Designing a minibinder against a LytR/AlgR response regulator

How can a small helical protein hold a surface where oily leucines and a phenylalanine lie among charged side chains? That is the problem posed by this site on a LytR/AlgR family response regulator transcription factor from Actinomycetes.

Target sequence: MNAAVDYPQTAPASLRVLAVDDEPPALDELAFLLRADPRVAKVTTATDATEALRVLRDTDVDAVFLDIRMPGLDGMELARLLARFAKPPAIVFVTAYDDRAAEAFDLGVTDYVRKPVQADRVAESLRRG

Starting binder, the first running best: MSEEEEFEKALKEARRYKEILEKHGFSSKILSFVKNLEDASLKELKRDVELLDLMIELVEANQ

Structure prediction before any mutation:
């Protein structure tokens, strides 16, 4: 038995993620689950579309986890804006219900996740993006 | 500037920004959150102006 083998290397965390939800407890839980994933280097949070757009203007974002129902510009409209980018981030909807799944499929979002969120489901969404 | 003057300035900006977004291909459906600009409070209108401005900035930067 030869002991001279390369040790496996853990790939460094690389994903920069934006989480958007107008309900602080839901946002905090999602951010916690995202920060626990080894692929995620940074999680920025926003409680409405305006904050989300400021983050997107000021920083690079690889994936957006997005609640659909928010006051003002809701998550679906935010996703439609992001889908117009030449290089859009991966979009994952995280929502309590939905009668808007057909619209999400038409946009080609990466995933559609029902609340309450679980760690394994978040990990699956990150593998897809 | 009086509150009336602030309102009229913000209204003009919001209308102009909405037109810019429509020229970028955003339909009236996607802009429906900004419906009755004349009926908004000054606070709501200023928030809408900021949001529309951010949308324009992002669309133009990420084409």
């Amino acid at each position: 038995m030869n002991a001279a083998v390369d040790y496996p290397q853990t790939a460094p965390a690389s994903l920069r993620v934006l989480a958007v939800d107008d309900e602080p407890p839901a946002l905090d839980e999602l951010a916690f689950l995202l920060r626990a994933d080894p692929r995620v280097a940074k999680v920025t949070t926003a409680t409405d579309a305006t904050e989300a757009l400021r983050v997107l203007r000021d920083t690079d974002v690889d994936a957006v986890f997005l609640d659909i129902r928010m006051p003002g510009l809701d998550g679906m409209e935010l996703a439609r804006l992001l889908a117009r980018f030449a290089k859009p981030p991966a979009i994952v909807f995280v929502t309590a219900y939905d009668d808007r799944a057909a619209e999400a499929f038409d946009l080609g979002v990466t995933d559609y996740v029902r609340k309450p969120v679980q760690a394994d489901r978040v990990a699956e969404s990150l593998r897809r993006g | 500037m009086s509150e009336e003057e602030e309102f009229e300035k913000a209204l003009k900006e919001a209308r102009r920004y909405k037109e810019i977004l429509e020229k970028h291909g955003f339909s009236s459906k996607i802009l429906s959150f900004v419906k009755n600009l004349e009926d908004a409070s000054l606070k709501e209108l200023k928030r809408d102006v900021e949001l529309l401005d951010l949308m324009i900035e992002l669309v133009e930067a990420n084409q």

Every structure and outcome here reflects a prediction model's view of the interface, not a laboratory measurement. Edited residues always belong to the binder.

1. Problem: Loop residue Asn62 touches target Phe85 and shares a backbone hydrogen bond with Ala86. What would you anticipate from p.Asn62His? Solution: A predicted decline. Histidine keeps both contacts, so they do not explain the loss.

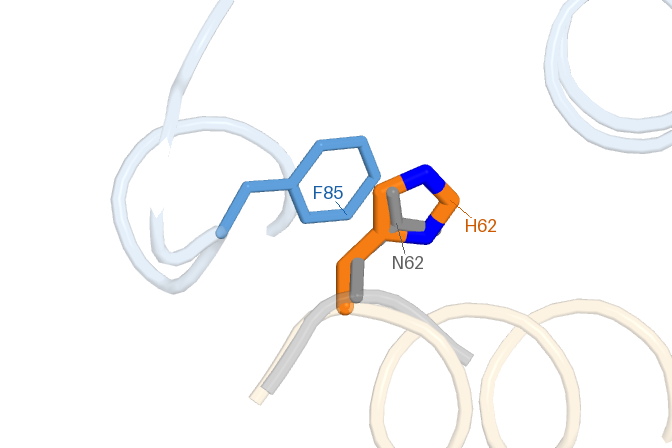
The p.Asn62His edit beside target Phe85, with the old side chain gray, the new orange and the target blue. Each close-up shows one of several predicted models, with close polar atoms joined by dashes; a bond that most other predictions lack is treated as absent in the text.

2. Problem: Loop residue Phe26 rests on target Leu81 and Arg84. In helix 2, Lys29 grazes target Glu77, and Phe33 covers target Gly72 and Leu73. Would p.Phe26Leu + p.Lys29Tyr + p.Phe33Leu lose grip? Solution: Yes, its modelled grip loosens. Tyr29 reaches target Leu73 and Glu77, but Leu26 retains only Arg84 and Leu33 has no lasting partner. Lost aromatic packing may outweigh the gain.

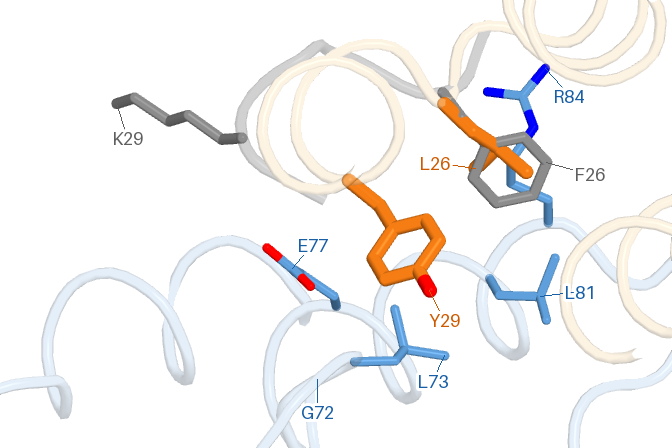
Edits p.Lys29Tyr + p.Phe26Leu near target Leu73, Glu77, Leu81 and Arg84, with the old binder overlaid on the new pose.

3. Problem: Met55 in helix 3 contacts target Leu81. What does p.Met55Val do to affinity? Solution: It lowers predicted affinity. Valine still meets Leu81, but its short, branched side chain may fill the space and suit the helix less well.

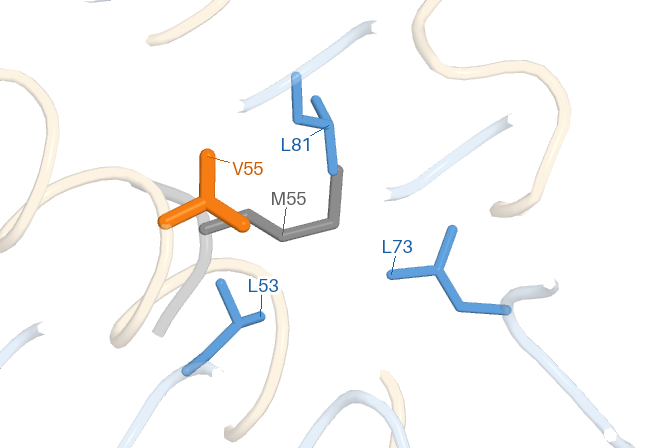
The p.Met55Val edit near target Leu53, Leu73 and Leu81.

4. Problem: Leu51 in helix 3 lies against target Ala49, Thr50, Leu53 and Leu73. Would p.Leu51Gly help or hurt? Solution: It helps predicted binding and is carried forward. Glycine makes little contact, but binder Arg47 gains packing and a backbone hydrogen bond with target Thr50, and binder Met55 reaches target Leu53. Removing bulk probably lets the helix settle closer.

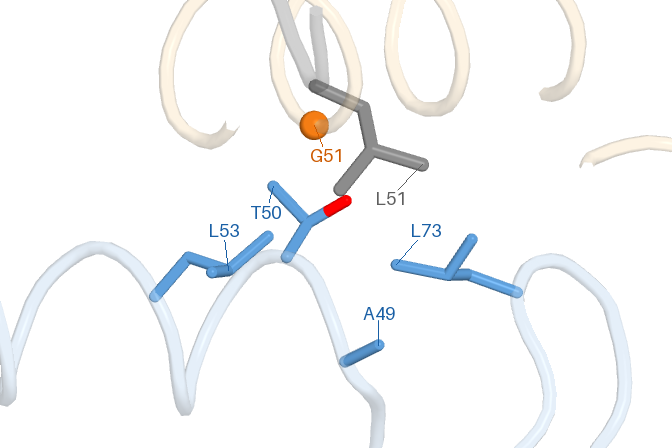
The p.Leu51Gly edit facing target Ala49, Thr50, Leu53 and Leu73.

5. Problem: Phe26 meets target Leu81 and Arg84, while helix 3 residues Arg47 and Glu57 meet target Thr50 and Arg57, respectively. How should p.Phe26Ala + p.Arg47Asn + p.Glu57Met rank against the running best? Solution: Far below it in predicted binding. Asn47 adds a hydrogen bond to target Asp48 and Met57 keeps its partner, but Ala26 disengages and binder Leu58 loses target Arg57. The missing ring is a plausible contributor.

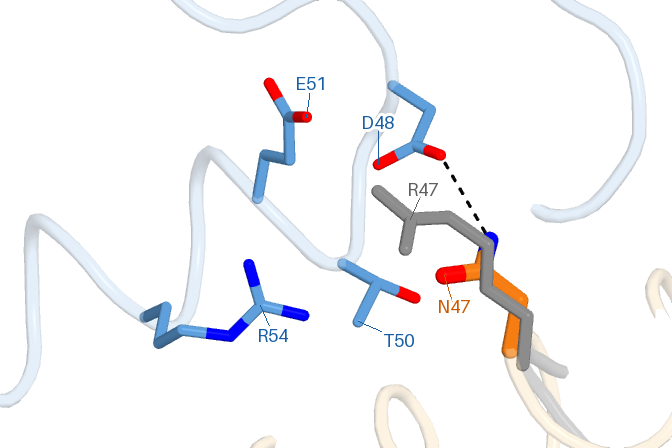
The p.Arg47Asn edit near target Asp48, Thr50, Glu51 and Arg54.

6. Problem: Binder Asp48 in helix 3 skims target Gly72. Is p.Asp48Met helpful, harmful or neutral? Solution: Neutral in prediction, and not kept. Met48 settles on Gly72 and binder Phe26 and Ser27 gain target Glu77, but binder Phe33 and Leu58 lose leucine contacts. These changes may cancel.

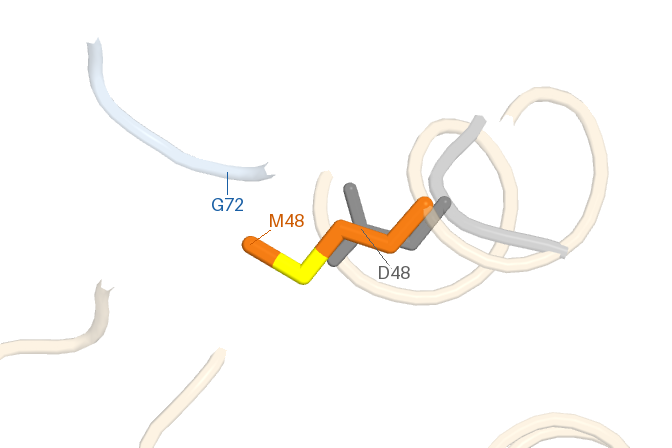
The p.Asp48Met edit beside target Gly72.

7. Problem: Leu58 in helix 3 nestles among target Leu53, Leu56, Arg57, Leu81 and Phe85, while Phe26 and Phe33 cover target Leu81 and Leu73. What would you anticipate from p.Phe26Ala + p.Phe33Asn + p.Leu58Gly? Solution: A steep predicted decline. No reliable placement emerges, probably because so much nonpolar surface disappears at once.

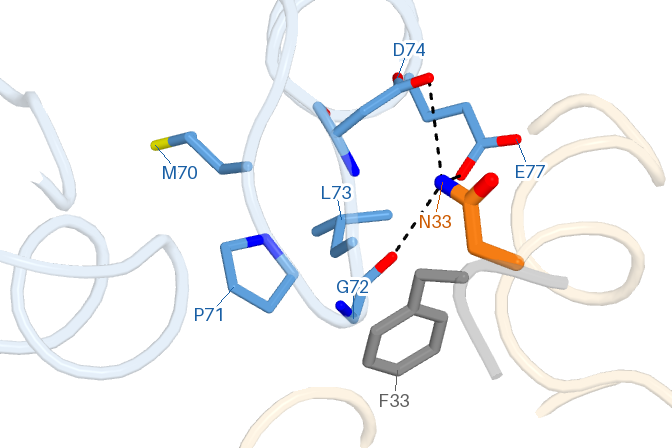
The p.Phe33Asn edit near target Pro71, Gly72 and Leu73.

8. Problem: Phe26 leans on target Leu81 and Arg84, and Arg47 on target Thr50. Would p.Phe26Glu + p.Arg47Glu lose grip? Solution: Yes, its computed grip loosens greatly, and the pose becomes uncertain. Carboxylates may fit poorly beside target Leu81 and the acidic Asp48 and Glu51.

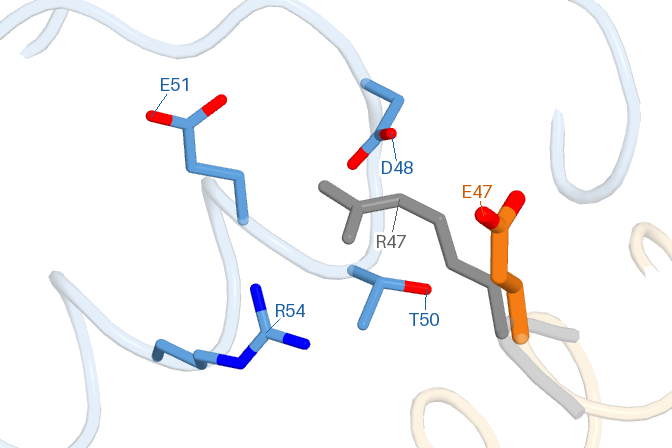
The p.Arg47Glu edit near target Asp48, Thr50, Glu51 and Arg54.

9. Problem: Ile30 in helix 2 touches target Glu77, Phe33 covers target Gly72 and Leu73, and terminal Gln63 brushes target Arg84. What does p.Ile30His + p.Phe33Ile + p.Gln63Leu do to affinity? Solution: It sharply lowers predicted affinity. The binder docks differently, with His30 at target Arg57 and Ala86, Leu63 at target Thr50 and Arg54, and Ile33 unengaged. The original pose may depend on helix 2's nonpolar face.

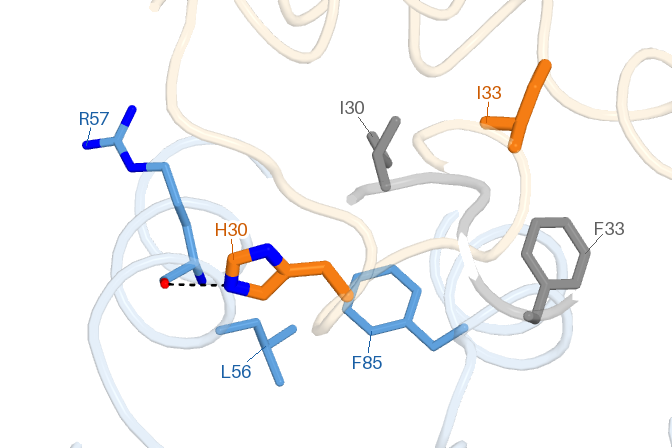
Edits p.Ile30His + p.Phe33Ile with target Leu56, Arg57 and Phe85, the old binder overlaid on the new pose.

10. Problem: Lys29 now lacks a steady partner, and Val59 in helix 3 touches target Leu81. Would p.Lys29Ser + p.Val59Leu help or hurt? Solution: The pair helps predicted binding and is carried forward. Ser29 meets target Glu77, while Leu59 spans target Leu81 and Arg84. Either serine's compactness or leucine's reach could contribute.

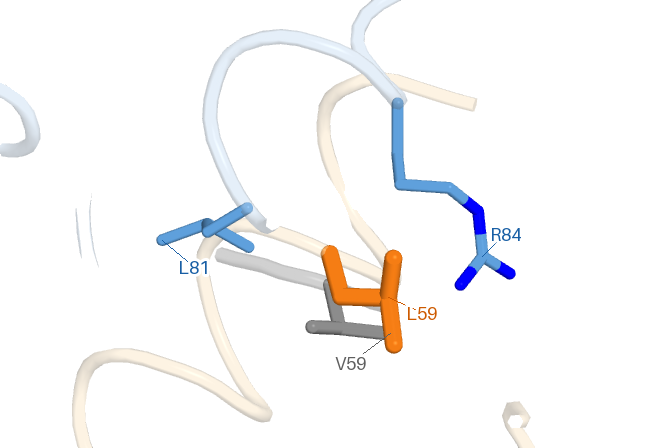
The p.Val59Leu edit beside target Leu81 and Arg84.

11. Problem: Ser28 in helix 2 has no steady partner, Ile30 grazes target Leu73 and Glu77, and binder Asp48 skims target Thr50, Gly72 and Leu73. How should p.Ser28Glu + p.Ile30Leu + p.Asp48Asn rank? Solution: About level with the running best in prediction, and not kept. Glu28 and Asn48 stay peripheral. Leu30 rests on target Glu77, a gain perhaps offset by binder Arg47 nearing the similarly charged target Arg54.

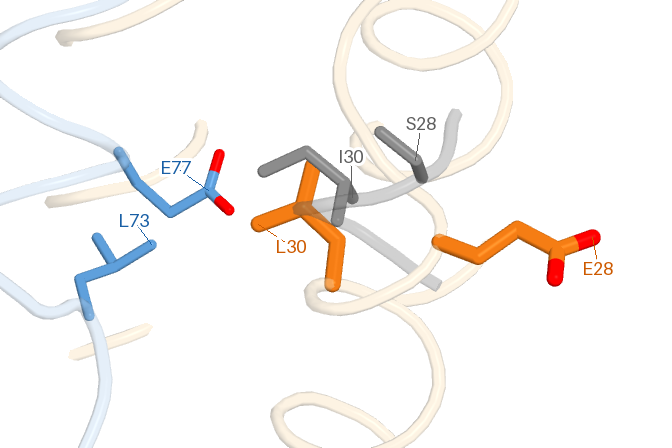
Edits p.Ile30Leu + p.Ser28Glu with target Leu73 and Glu77.

12. Problem: Lys35 in helix 2 makes no lasting contact, while Arg47 touches target Asp48 and Thr50. How would you rate p.Lys35Glu + p.Arg47Asn? Solution: Neutral for modelled binding, and not kept. Glu35 stays unengaged. Asn47 hydrogen-bonds to target Asp48 and preserves the backbone bond to Thr50, suggesting that arginine itself is dispensable.

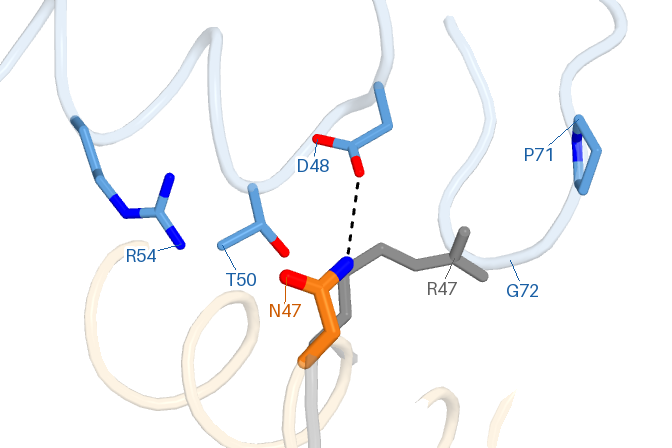
The p.Arg47Asn edit near target Asp48, Thr50 and Arg54.

13. Problem: Leu52 in helix 3 only brushes target Leu73. What would you anticipate from p.Leu52Phe? Solution: A large predicted decline. The ring makes fuller contact with Leu73, which does not explain the result. Its bulk might disturb the binder's own packing.

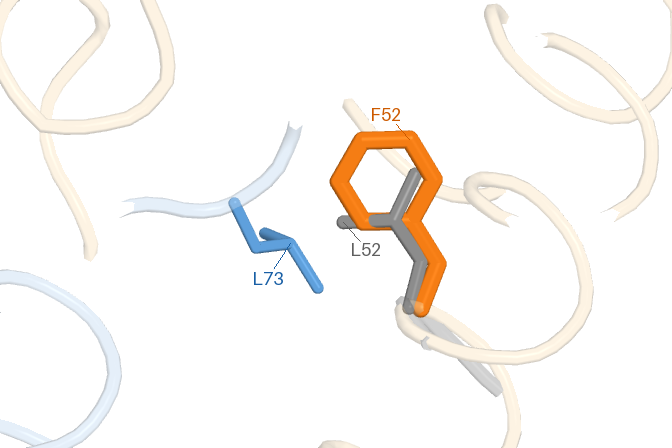
The p.Leu52Phe edit beside target Leu73.

14. Problem: Phe26 contacts target Arg80, Leu81 and Arg84, Ser29 meets target Glu77, and Leu58 occupies the patch around target Leu56. Would p.Phe26Ala + p.Ser29Glu + p.Leu58Phe lose grip? Solution: Yes, its predicted grip loosens. Phe58 keeps leucine's partners, but Ala26 detaches, Glu29 approaches target Glu77 and Glu103, and binder Met55, Glu57 and Asn62 each lose a contact. Repulsion and disturbed packing may both matter.

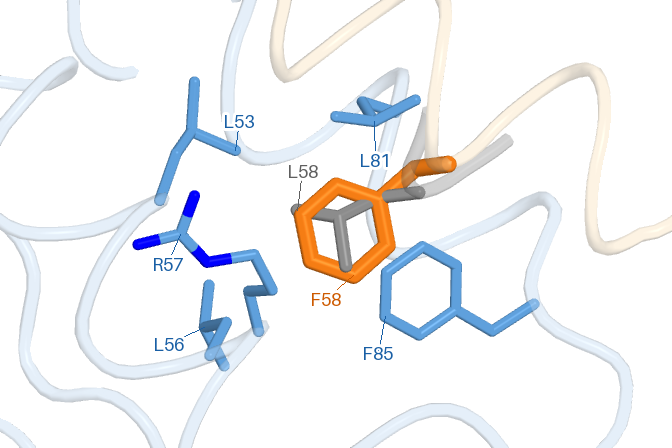
The p.Leu58Phe edit among target Leu53, Leu56, Arg57, Leu81 and Phe85.

15. Problem: In helix 1, Leu11 has no steady target partner and His24 makes a backbone hydrogen bond to target Arg84. Leu59 touches target Leu81 and Arg84. What does p.Leu11Met + p.His24Phe + p.Leu59Tyr do to affinity? Solution: It raises predicted affinity, and this mutant becomes the running best. Contacts at 11 and 24 are unchanged, and binder Phe26 loses target Arg80. Tyr59 keeps its packing and adds a hydrogen bond to Arg84, a plausible explanation, though not tested alone.

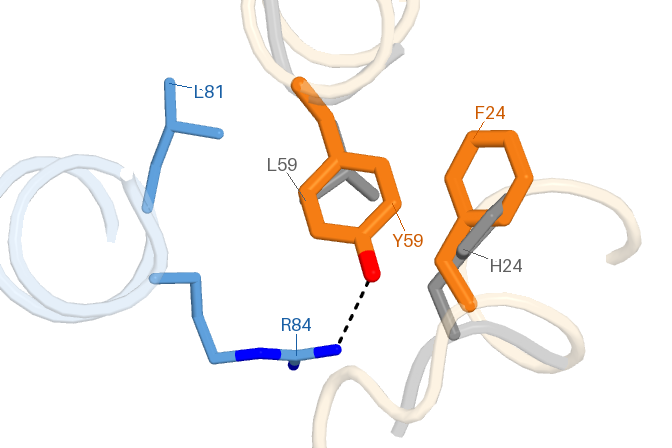
Edits p.Leu59Tyr + p.His24Phe near target Leu81 and Arg84.

16. Problem: Ile30 grazes target Glu77, Glu50 in helix 3 touches target Thr50 and forms a salt bridge with Arg54, and Leu58 fills its nonpolar patch. Would p.Ile30Met + p.Glu50Gln + p.Leu58Asn help or hurt? Solution: It badly hurts predicted binding, leaving no trustworthy pose. Removing a charge pair while putting an amide among leucines is probably costly.

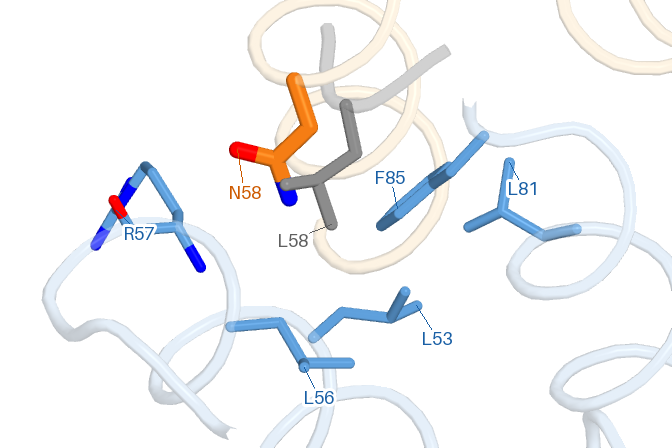
The p.Leu58Asn edit among target Leu53, Leu56, Leu81 and Phe85, with the mutant overlaid on the earlier pose.

17. Problem: Phe24 and Phe26 engage target Arg84, Phe26 also covers Leu81, and Asn62 meets target Phe85 and Ala86. How should p.Phe24Ile + p.Phe26Leu + p.Asn62Ser rank? Solution: Below the running best in predicted binding. Ile24 and Leu26 retain those partners, but binder Ser62, Ser29 and Tyr59 lose hydrogen bonds to target Ala86, Glu77 and Arg84, respectively. Gains, including a salt bridge from binder Lys18 to Glu77, apparently cannot compensate.

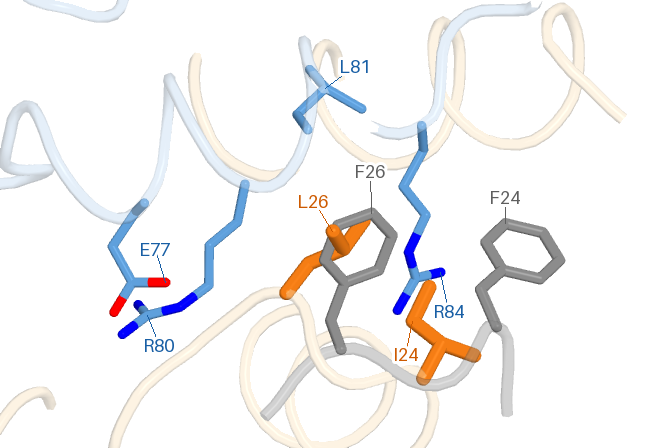
Edits p.Phe26Leu + p.Phe24Ile near target Glu77, Arg80, Leu81 and Arg84.

18. Problem: Phe33 covers target Gly72 and Leu73, Glu50 pairs with target Arg54, and Leu52 skims target Leu73. How would you rate p.Phe33Ile + p.Glu50Ser + p.Leu52Val? Solution: It greatly hurts modelled binding. All three replacements make only glancing contact, so losing the ring and salt bridge together is a likely cause.

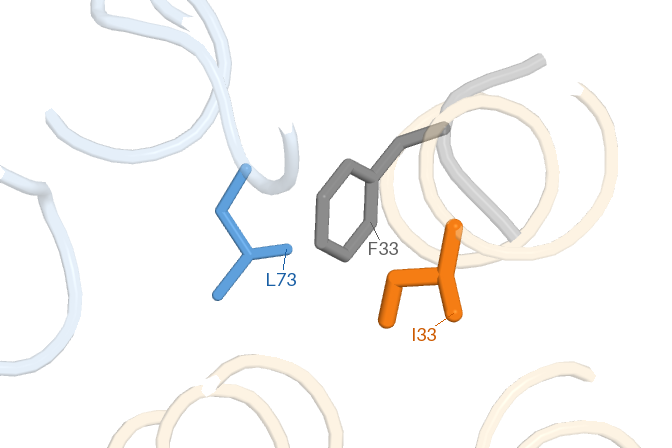
The p.Phe33Ile edit near target Leu73, with the old binder overlaid on the new pose.

19. Problem: Glu60 in helix 3 has no lasting target contact. What would you anticipate from p.Glu60Lys? Solution: Essentially no predicted change, and the running best stands. Lysine also finds no partner, presumably leaving its charge with little influence.

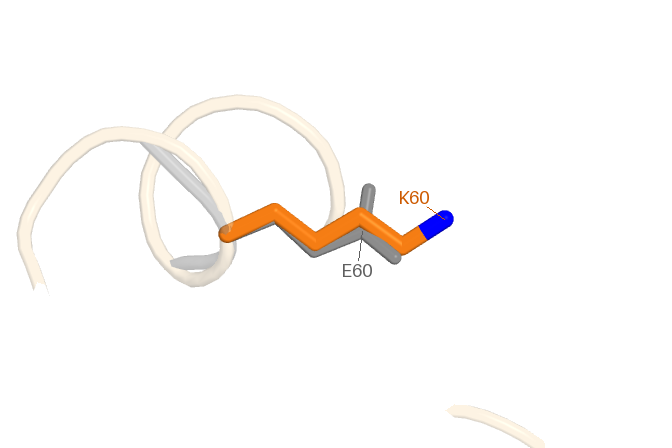
The p.Glu60Lys edit, with no target residue close enough to draw.

The overall best is mutant 15, which carries p.Leu11Met + p.His24Phe + p.Lys29Ser + p.Leu51Gly + p.Val59Tyr relative to the start. Its interface is confidently modelled, and its predicted binding is far better than the starting binder's.

Final sequence: MSEEEEFEKAMKEARRYKEILEKFGFSSSILSFVKNLEDASLKELKRDVEGLDLMIELYEANQ

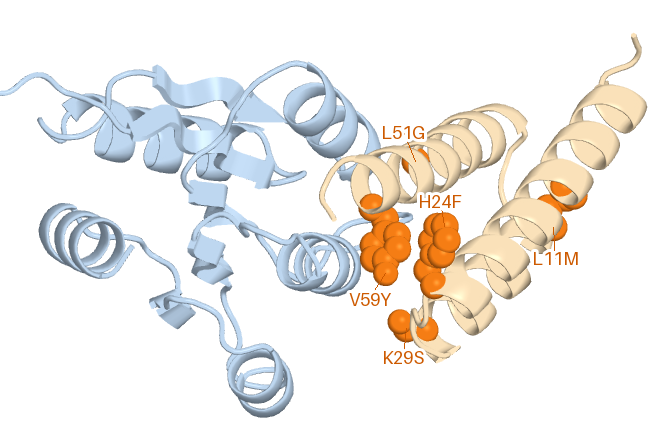
The final complex, with the target pale blue, the binder pale orange and side chains that differ from the start as orange spheres.

What does this target want? The predictions favor a nonpolar face on binder helix 3, with Leu54, Met55 and Leu58 against the target's leucine-rich patch and tiny glycine at 51. Around it, they favor an acid at 50 facing target Arg54, tyrosine at 59 facing target Arg84, and serine at 29 facing target Glu77. Arginine or asparagine at 47 supports a backbone hydrogen bond with target Thr50, as asparagine at 62 does with target Ala86.

They also favor keeping the binder's Phe26 and Phe33 rings. Every mutant replacing either ring, Glu50 or Leu58 fares worse, although always alongside other edits. Single edits argue against phenylalanine at 52, valine at 55 and histidine at 62, and combined edits caution against placing acids beside the target's acids. Extra contact alone does not ensure better predicted binding.